# A nanobody loop against a sigma-70 domain

A lone phenylalanine stands out among the charged, polar and aliphatic side chains of this mostly helical site. It belongs to an RNA polymerase sigma-70 region 2 domain-containing protein from Lachnospiraceae, and our binder is a nanobody. Every structure and binding effect here is predicted, not measured.

Target: MEDQKIIALYFQRAETAITESKNKYSRLLLSISYGILKIMADAEECENDTYLKTWNAIPPKQPENLQAFLSKIVRNLSLDRYDSLHAEKRGGGEVPVVLEELSEVLPDKGAIPGESN

Starting nanobody: QVQLQESGGGLVQAGGSLKLSCTASGLTLSTVASGWFRQIARKKREFVASISGSDGSTNYLDSVKGRFIISRDDAKNTLYLQMNSLKPEDTAVYYCAAPDIDILSRRADAYDYWGQGTQVTVSS

Modelled complex:
Amino acid sequence: MEDQKIIALYFQRAETAITESKNKYSRLLLSISYGILKIMADAEECENDTYLKTWNAIPPKQPENLQAFLSKIVRNLSLDRYDSLHAEKRGGGEVPVVLEELSEVLPDKGAIPGESN
Amino acid sequence: QVQLQESGGGLVQAGGSLKLSCTASGLTLSTVASGWFRQIARKKREFVASISGSDGSTNYLDSVKGRFIISRDDAKNTLYLQMNSLKPEDTAVYYCAAPDIDILSRRADAYDYWGQGTQVTVSS
Repeated sequence: MEDQKIIALYFQRAETAITESKNKYSRLLLSISYGILKIMADAEECENDTYLKTWNAIPPKQPENLQAFLSKIVRNLSLDRYDSLHAEKRGGGEVPVVLEELSEVLPDKGAIPGESN
Repeated sequence: QVQLQESGGGLVQAGGSLKLSCTASGLTLSTVASGWFRQIARKKREFVASISGSDGSTNYLDSVKGRFIISRDDAKNTLYLQMNSLKPEDTAVYYCAAPDIDILSRRADAYDYWGQGTQVTVSS
């Protein structure tokens, strides 16, 4: 299904919006989350949370790029969970470097000082 | 164009209180998460508190729980941080921040919009 049709389903409050989002993007979103978390159960939770957050954001959001929108959400949820799981650790896993498959999700905010904008 | 503007900082004695405000324009705070970060010179920004736009859920840094209260006035499109029982270690520049969606996050890199910051100094 075309992304604009999926977005229209969110605006119509049709629960099939979530189904169509899963059908199209589940593999991508799981790849992003598992790349960060390395735990499939946690990655699946982050994927499900992504659809719920999207459901509550659309409307009124109208993403120009639905793939990038979903990818940003799952990445941020996954990084937050990574930090929660490793809050006091020094060793073990390091925070993953942003992967190439995330190229559509790049708002250039990585060097935000407290005074940017 | 989104702008966030903090106010309410200043000098206060330990044990005192301050209330910070953050007025938003170009962004409706009831449709996104928003929160406060703080920064001591030459250190990373530290998460302080966040609030959800839709359901009002909150997160707090453990060291401020019970002392700081985040809240929002939707009619004024303004975020608040009530800071009680202030300690010298709370001395920092406080920043208002928001992502462009309603996701509570403790990570600064999840936030798209930032204010200019307001200085809070707690004397011992």

Residues are numbered sequentially along each chain, not by an antibody scheme. The starting nanobody, our first lead, grips through its CDR3 loop. Its I101 and I103 cover the target's F69, I73 and L77. Around them, binder D100 and D112 pair with target K72, while binder S105 and R107 meet target D80 and D83.

## The charged rim

Is predicted binding worse or better with Y111D/D112N? Much worse. Binder Y111 has no steady contact to lose, but D112 forms a salt bridge with target K72 that neutral asparagine cannot make. The variant has no reliable placement, so the lost charge is only a suspect.

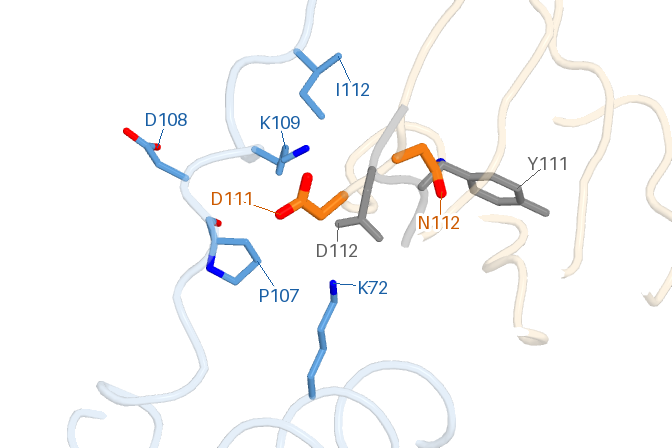
Y111D/D112N on the earlier pose near target K72 and K109, with old side chains gray, new ones orange and target residues blue. Only one of the repeated predictions is pictured each time, with dashes for its possible hydrogen bonds; a bond that most other predictions lack is treated as absent in the text.

Is R107I/D112N a predicted upgrade or downgrade? A steep downgrade, with no dependable pose. Binder R107 lies along target L79 and D80 and pairs with D83. Isoleucine is shorter and uncharged, so this design gives up the charges behind two salt bridges.

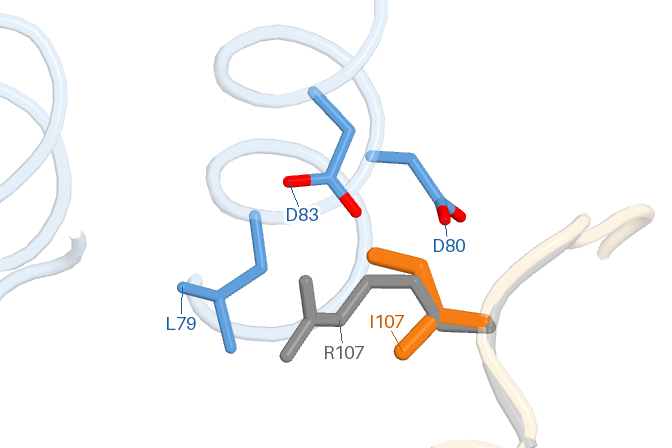
R107I on the earlier pose, beside target L79, D80 and D83.

Is the nanobody expected to bind better with A110W/D112Y? No, worse. Binder A110 touches only target N76, whereas tryptophan also reaches K72 and I73. Tyrosine replaces the K72 salt bridge with a hydrogen bond. As the pose shifts, binder I101 leaves target I73, and binder S105 swaps target D80 for N76. The added bulk may displace more than it contributes.

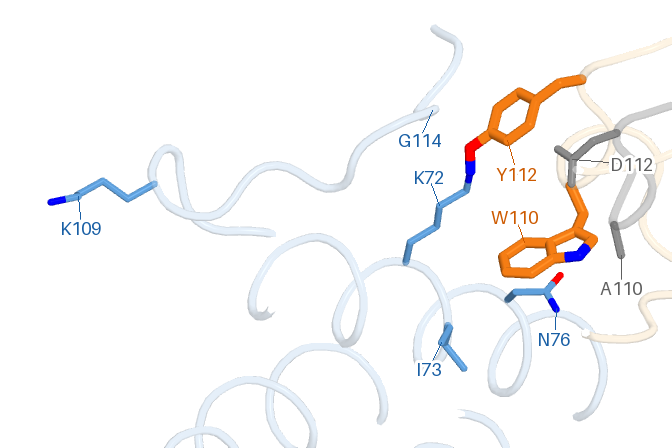
A110W/D112Y near target K72, I73 and N76.

## The hydrophobic center

Is predicted binding diminished in the I101R/Y113I variant? Yes, severely, and the model cannot place it with confidence. Binder Y113 has no steady contact, but I101 rests on target F69 and I73. A greasy patch flanked by lysines is probably a poor home for arginine.

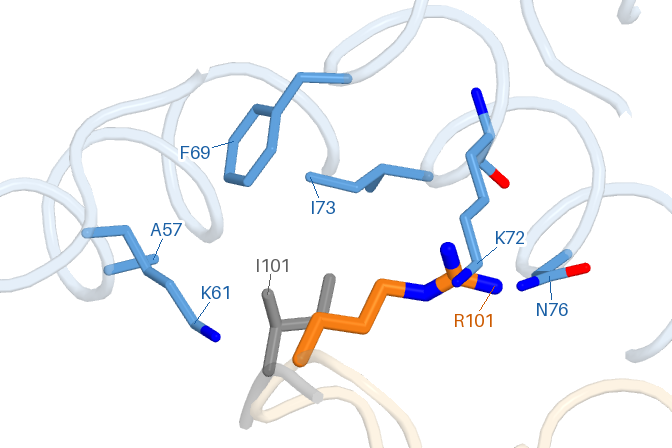
I101R on the earlier pose, among target K61, F69, K72 and I73.

Is modelled binding worse or better with I103L/L104I/Y111V? Worse. Binder I103 spans target K53, I73 and L77, but in the shifted pose leucine keeps only L77. Binder position 104 still just grazes target D80, and 111 still has no steady partner. The thinner packing may matter, though three mutations share responsibility.

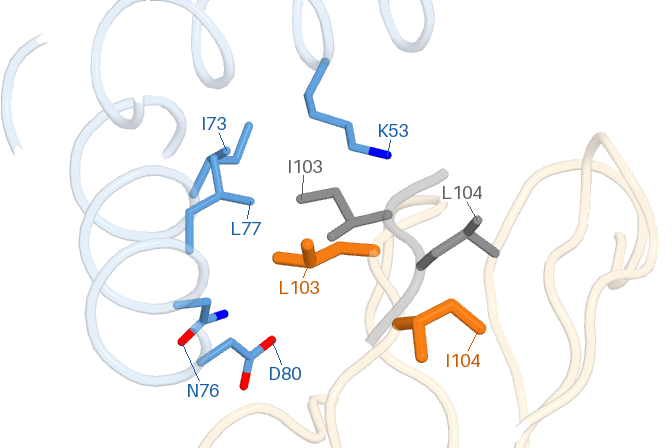
I103L/L104I near target K53, I73, L77 and D80.

Does I101K/L104I come out as a predicted upgrade or downgrade? A large downgrade, without a trustworthy pose. Binder L104 is marginal to the interface, so suspicion falls on putting another positive charge where I101 meets target F69 and I73.

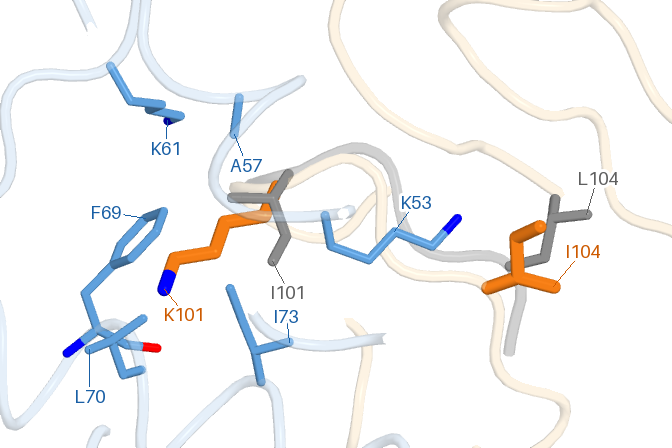
I101K/L104I on the earlier pose, near target K53, F69 and I73.

Should the nanobody bind better with D102S/I103L? No, the prediction is worse. Binder D102 only brushes target K53, though its charge suits that neighbor, and I103 is a central hydrophobic contact. The new pose is too uncertain to show which change matters.

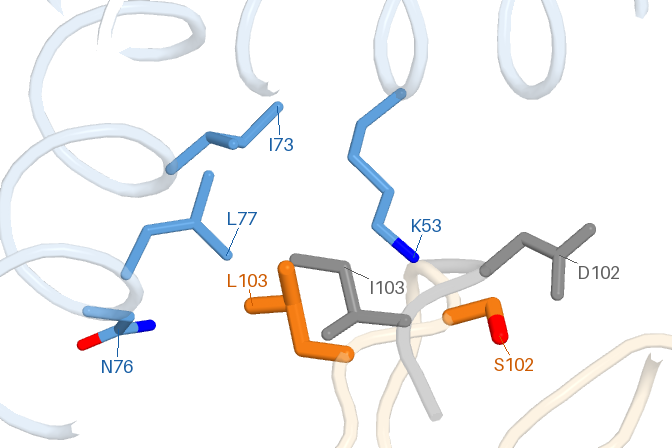
D102S/I103L beside target K53, I73, N76 and L77.

Is computed binding diminished with P99N/I103L? No, it is enhanced, and this becomes the current lead. The pose shifts, and binder L103 covers target K53, I73 and L77 as isoleucine did, adding N76. Binder position 99 has no steady contact either way, but removing proline may let the loop settle differently. Leucine also appears in two losing designs, so its value seems to depend on context.

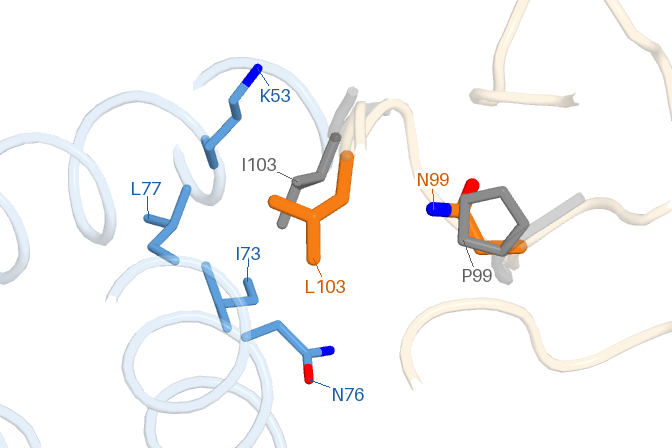
P99N/I103L with target K53, I73, N76 and L77.

## Along the CDR3 contact face

Is predicted binding worse or better with R107K/D112N? Far worse, with no convincing placement. Lysine keeps the charge that binder R107 offers target D83, but lacks arginine's broad hydrogen-bonding tip. Since D112N again removes a partner for target K72, we cannot judge lysine alone.

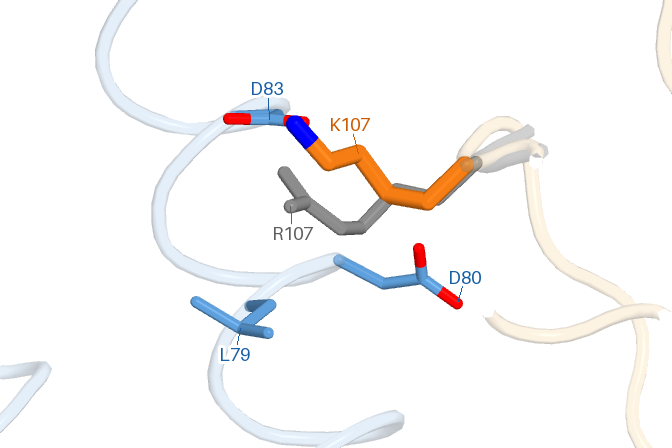
R107K on the earlier pose, facing target L79, D80 and D83.

Is A33V/I101L/L104P an upgrade or a downgrade in the model? A major downgrade. In the current lead, binder I101 touches target A57, K61, F69 and I73, while leucine reaches just F69 and K72. Binder V33, in CDR1, has no steady contact, and P104 skims target D80 as leucine did. The pose moves, pulling binder L103 and A110 off target N76. Side-chain shape may matter at 101, or proline may distort the loop.

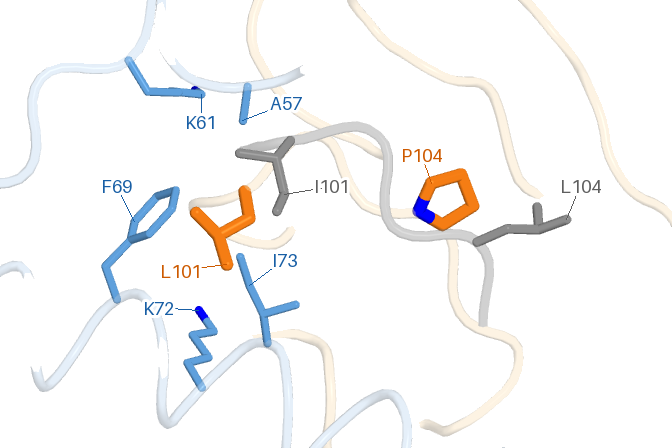
I101L/L104P near target A57, K61, F69, K72 and I73.

Is the nanobody predicted to bind better with I101T/L104V/D112Q? No, much worse, and no pose is credible. Threonine keeps the branching of binder I101 but offers target F69 and I73 a smaller, more polar surface. Glutamine removes the charge facing target K72. Either seems a likelier cause than shortening the peripheral binder L104.

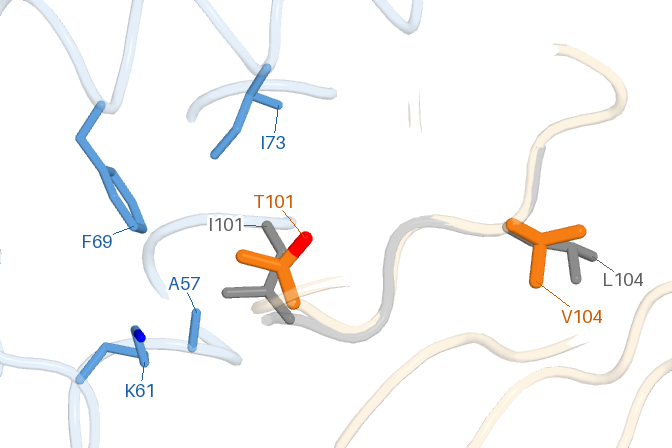
I101T/L104V on the earlier pose, near target A57, K61, F69 and I73.

Is expected binding diminished in the S105N/D109H variant? Yes, sharply. Binder S105 hydrogen-bonds to target D80, whereas asparagine merely leans on it and bonds to the backbone of target N76. Binder D109 lightly touches target R75, N76 and L79, but histidine bonds to target E115 in a shifted pose. The new bonds apparently do not repay the rearrangement.

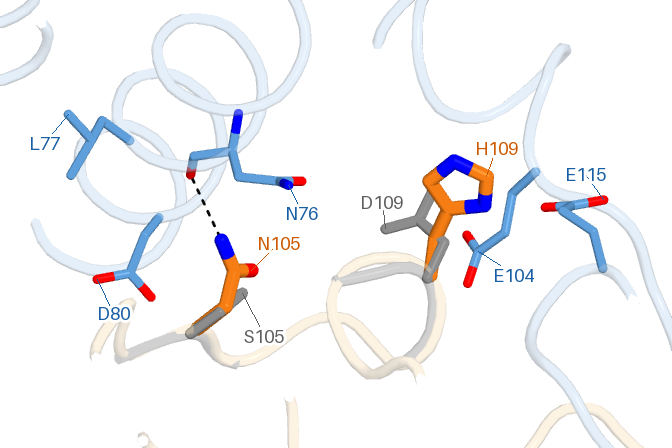
S105N/D109H with the old binder laid onto the new pose, near target N76, D80 and E115.

Is predicted binding worse or better with D102Y/L103T/A110N? Worse by a wide margin. Binder D102 has a backbone hydrogen bond to target K53, while tyrosine only grazes target N56. Threonine reduces the broad packing of binder L103 to glancing contacts. Binder N110 adds hydrogen bonds to target D80 and the N76 backbone, and binder I101 trades target K61 for K72. Polar gains at the edge seem a poor exchange for hydrophobic cover.

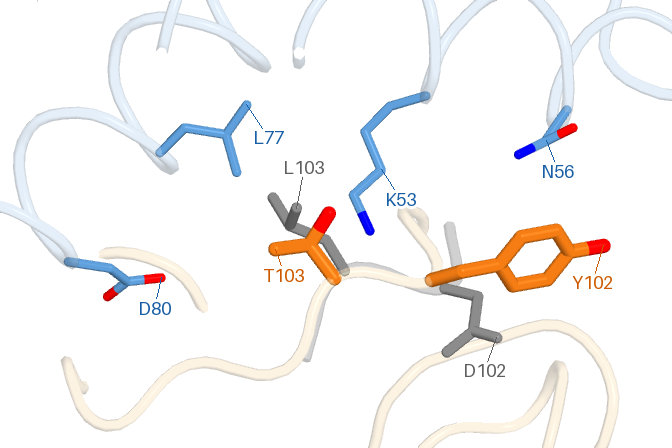
D102Y/L103T with the old binder laid onto the new pose, near target K53, N56, L77 and D80.

## CDR2 and the target's lysines

Is S54R/Y111W a computed upgrade or downgrade? An upgrade, and both mutations enter the current lead. Binder S54, in CDR2, has no steady contact, but the longer arginine rests against target N56. Binder W111, like the tyrosine, has no steady partner, and the shifted pose takes binder L103 off target N76. Extending the interface is a plausible explanation, though tryptophan could help indirectly.

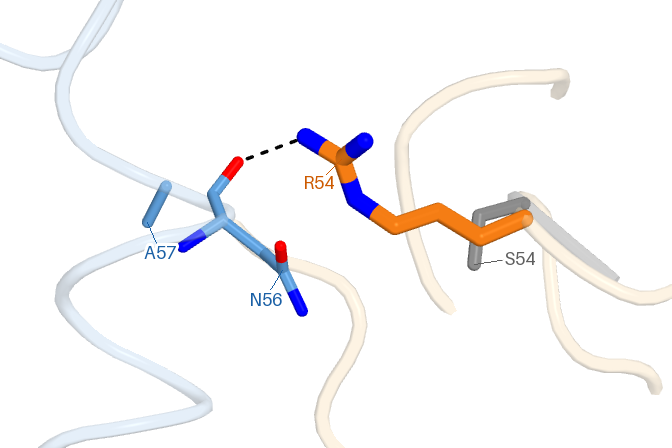
S54R beside target N56 and A57.

Is the nanobody modelled to bind better with D102E/D112S? No, worse. Binder E102 keeps the backbone bond to target K53, but S112 scarcely reaches target K72, and that salt bridge disappears. Binder L103 also trades target K53 for N76. The result again suggests that position 112 needs its charge.

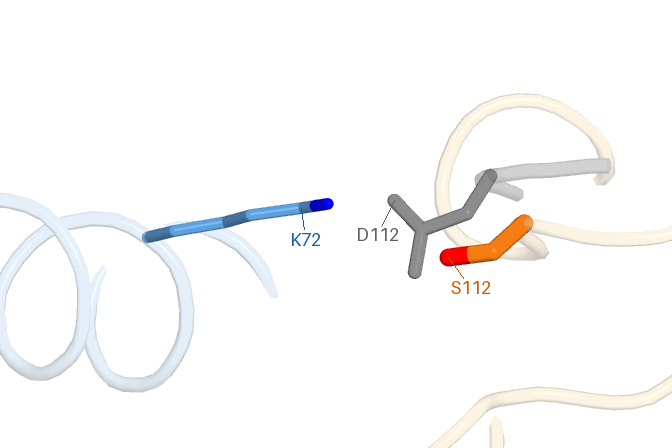
D112S next to target K72.

Is predicted binding diminished with R54S/N99D/L104P? Yes, it is. Binder D99 gains a salt bridge to target K72, where asparagine had no steady contact, and binder D100 gains a backbone bond to target K61. But serine gives up R54's contact with target N56, and binder P104 only skims target K53 and D80. The lost reach or a stiffer loop may outweigh the gains.

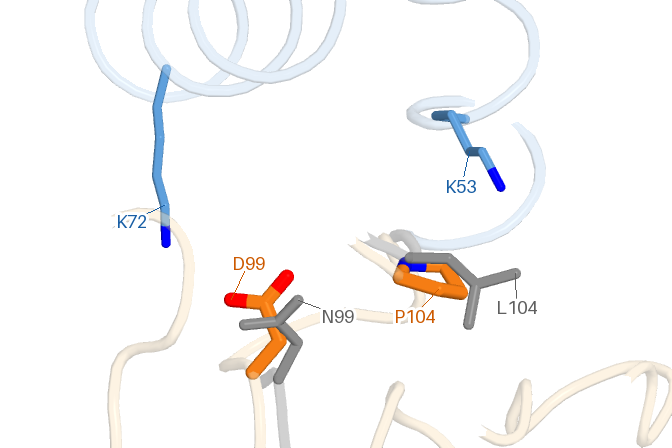
N99D/L104P near target K53 and K72.

Is computed binding worse or better with D102T/L104Q? Worse. Binder T102 keeps the backbone bond to target K53 without aspartate's charge, and Q104 loses leucine's faint touch on target D80. As the pose shifts, binder I101 leaves target A57 and binder L103 leaves target K53. These edge positions may help seat their hydrophobic neighbors.

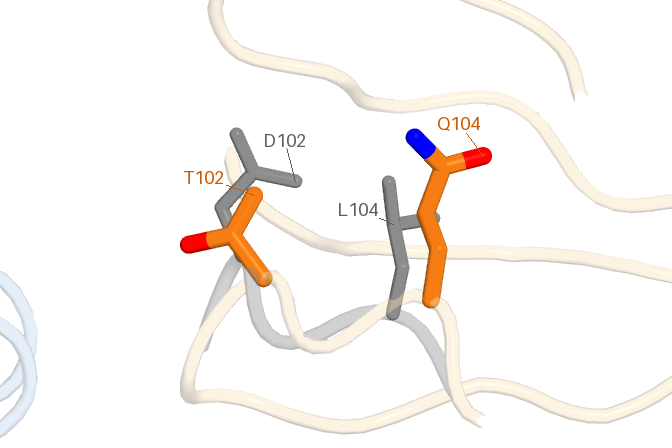
D102T/L104Q with the old binder laid onto the new pose and no target residue close enough to draw.

Is N99P/D100E/W111Y a predicted upgrade or downgrade? An upgrade, and it takes the lead. Two mutations restore starting residues at binder positions without steady contacts. In the outgoing lead, binder D100 lies against target K61 and forms a salt bridge with it. Glutamate keeps the bridge and adds a backbone hydrogen bond, although binder L103 loses target K53. The longer side chain may ease the geometry, but the reversions could also contribute.

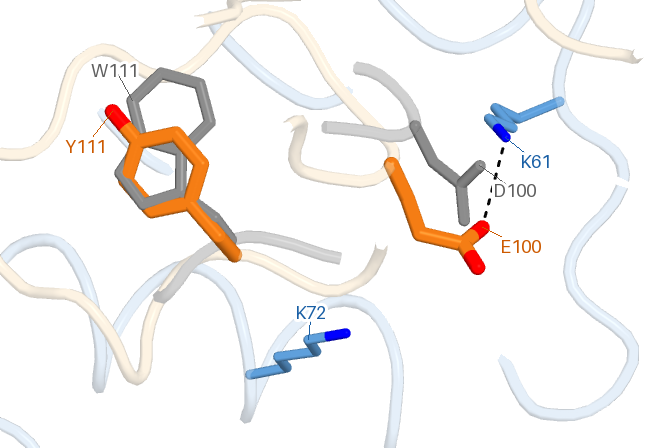
D100E/W111Y near target K61 and K72.

## What this target wants

That last design is the best overall. It differs from the start by S54R/D100E/I103L, has a confidently modelled interface and is predicted to bind far better.

Final nanobody: QVQLQESGGGLVQAGGSLKLSCTASGLTLSTVASGWFRQIARKKREFVASISGRDGSTNYLDSVKGRFIISRDDAKNTLYLQMNSLKPEDTAVYYCAAPEIDLLSRRADAYDYWGQGTQVTVSS

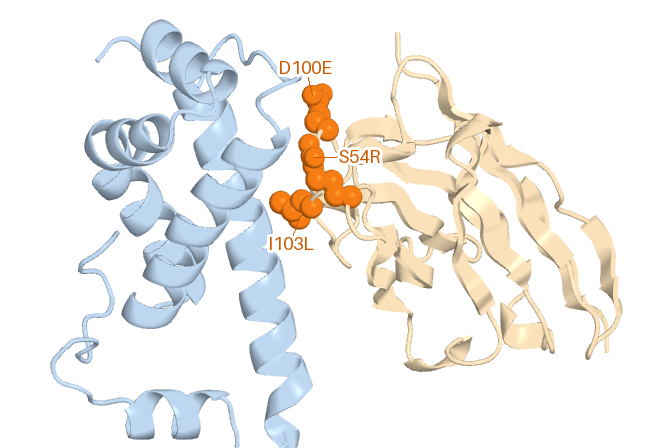
The final complex, with the target pale blue, the binder pale orange and side chains that differ from the start as orange spheres.

No mutation is tested alone, so these preferences are inferences. The predictions favor a hydrophobic center, with binder I101 on target A57, F69 and I73, and binder L103 on target L77. Around it they favor matched charges: binder E100 for target K61, binder D112 for target K72, and binder R107 for target D83.

Small binder residues suit the stretch between, with S105 bonding to target D80 and A110 against target N76. Binder D102 holds target K53 through a backbone bond, and the long R54 brings CDR2 to target N56.

The predictions argue against charged or polar residues in the center, neutral replacements at binder 112, and extra bulk at binder 105 or 110. Even leucine at 101 appears only in a losing design, as does every replacement for the lightly engaged binder L104. New contacts appear worthwhile only when the hydrophobic center and its surrounding salt bridges stay seated.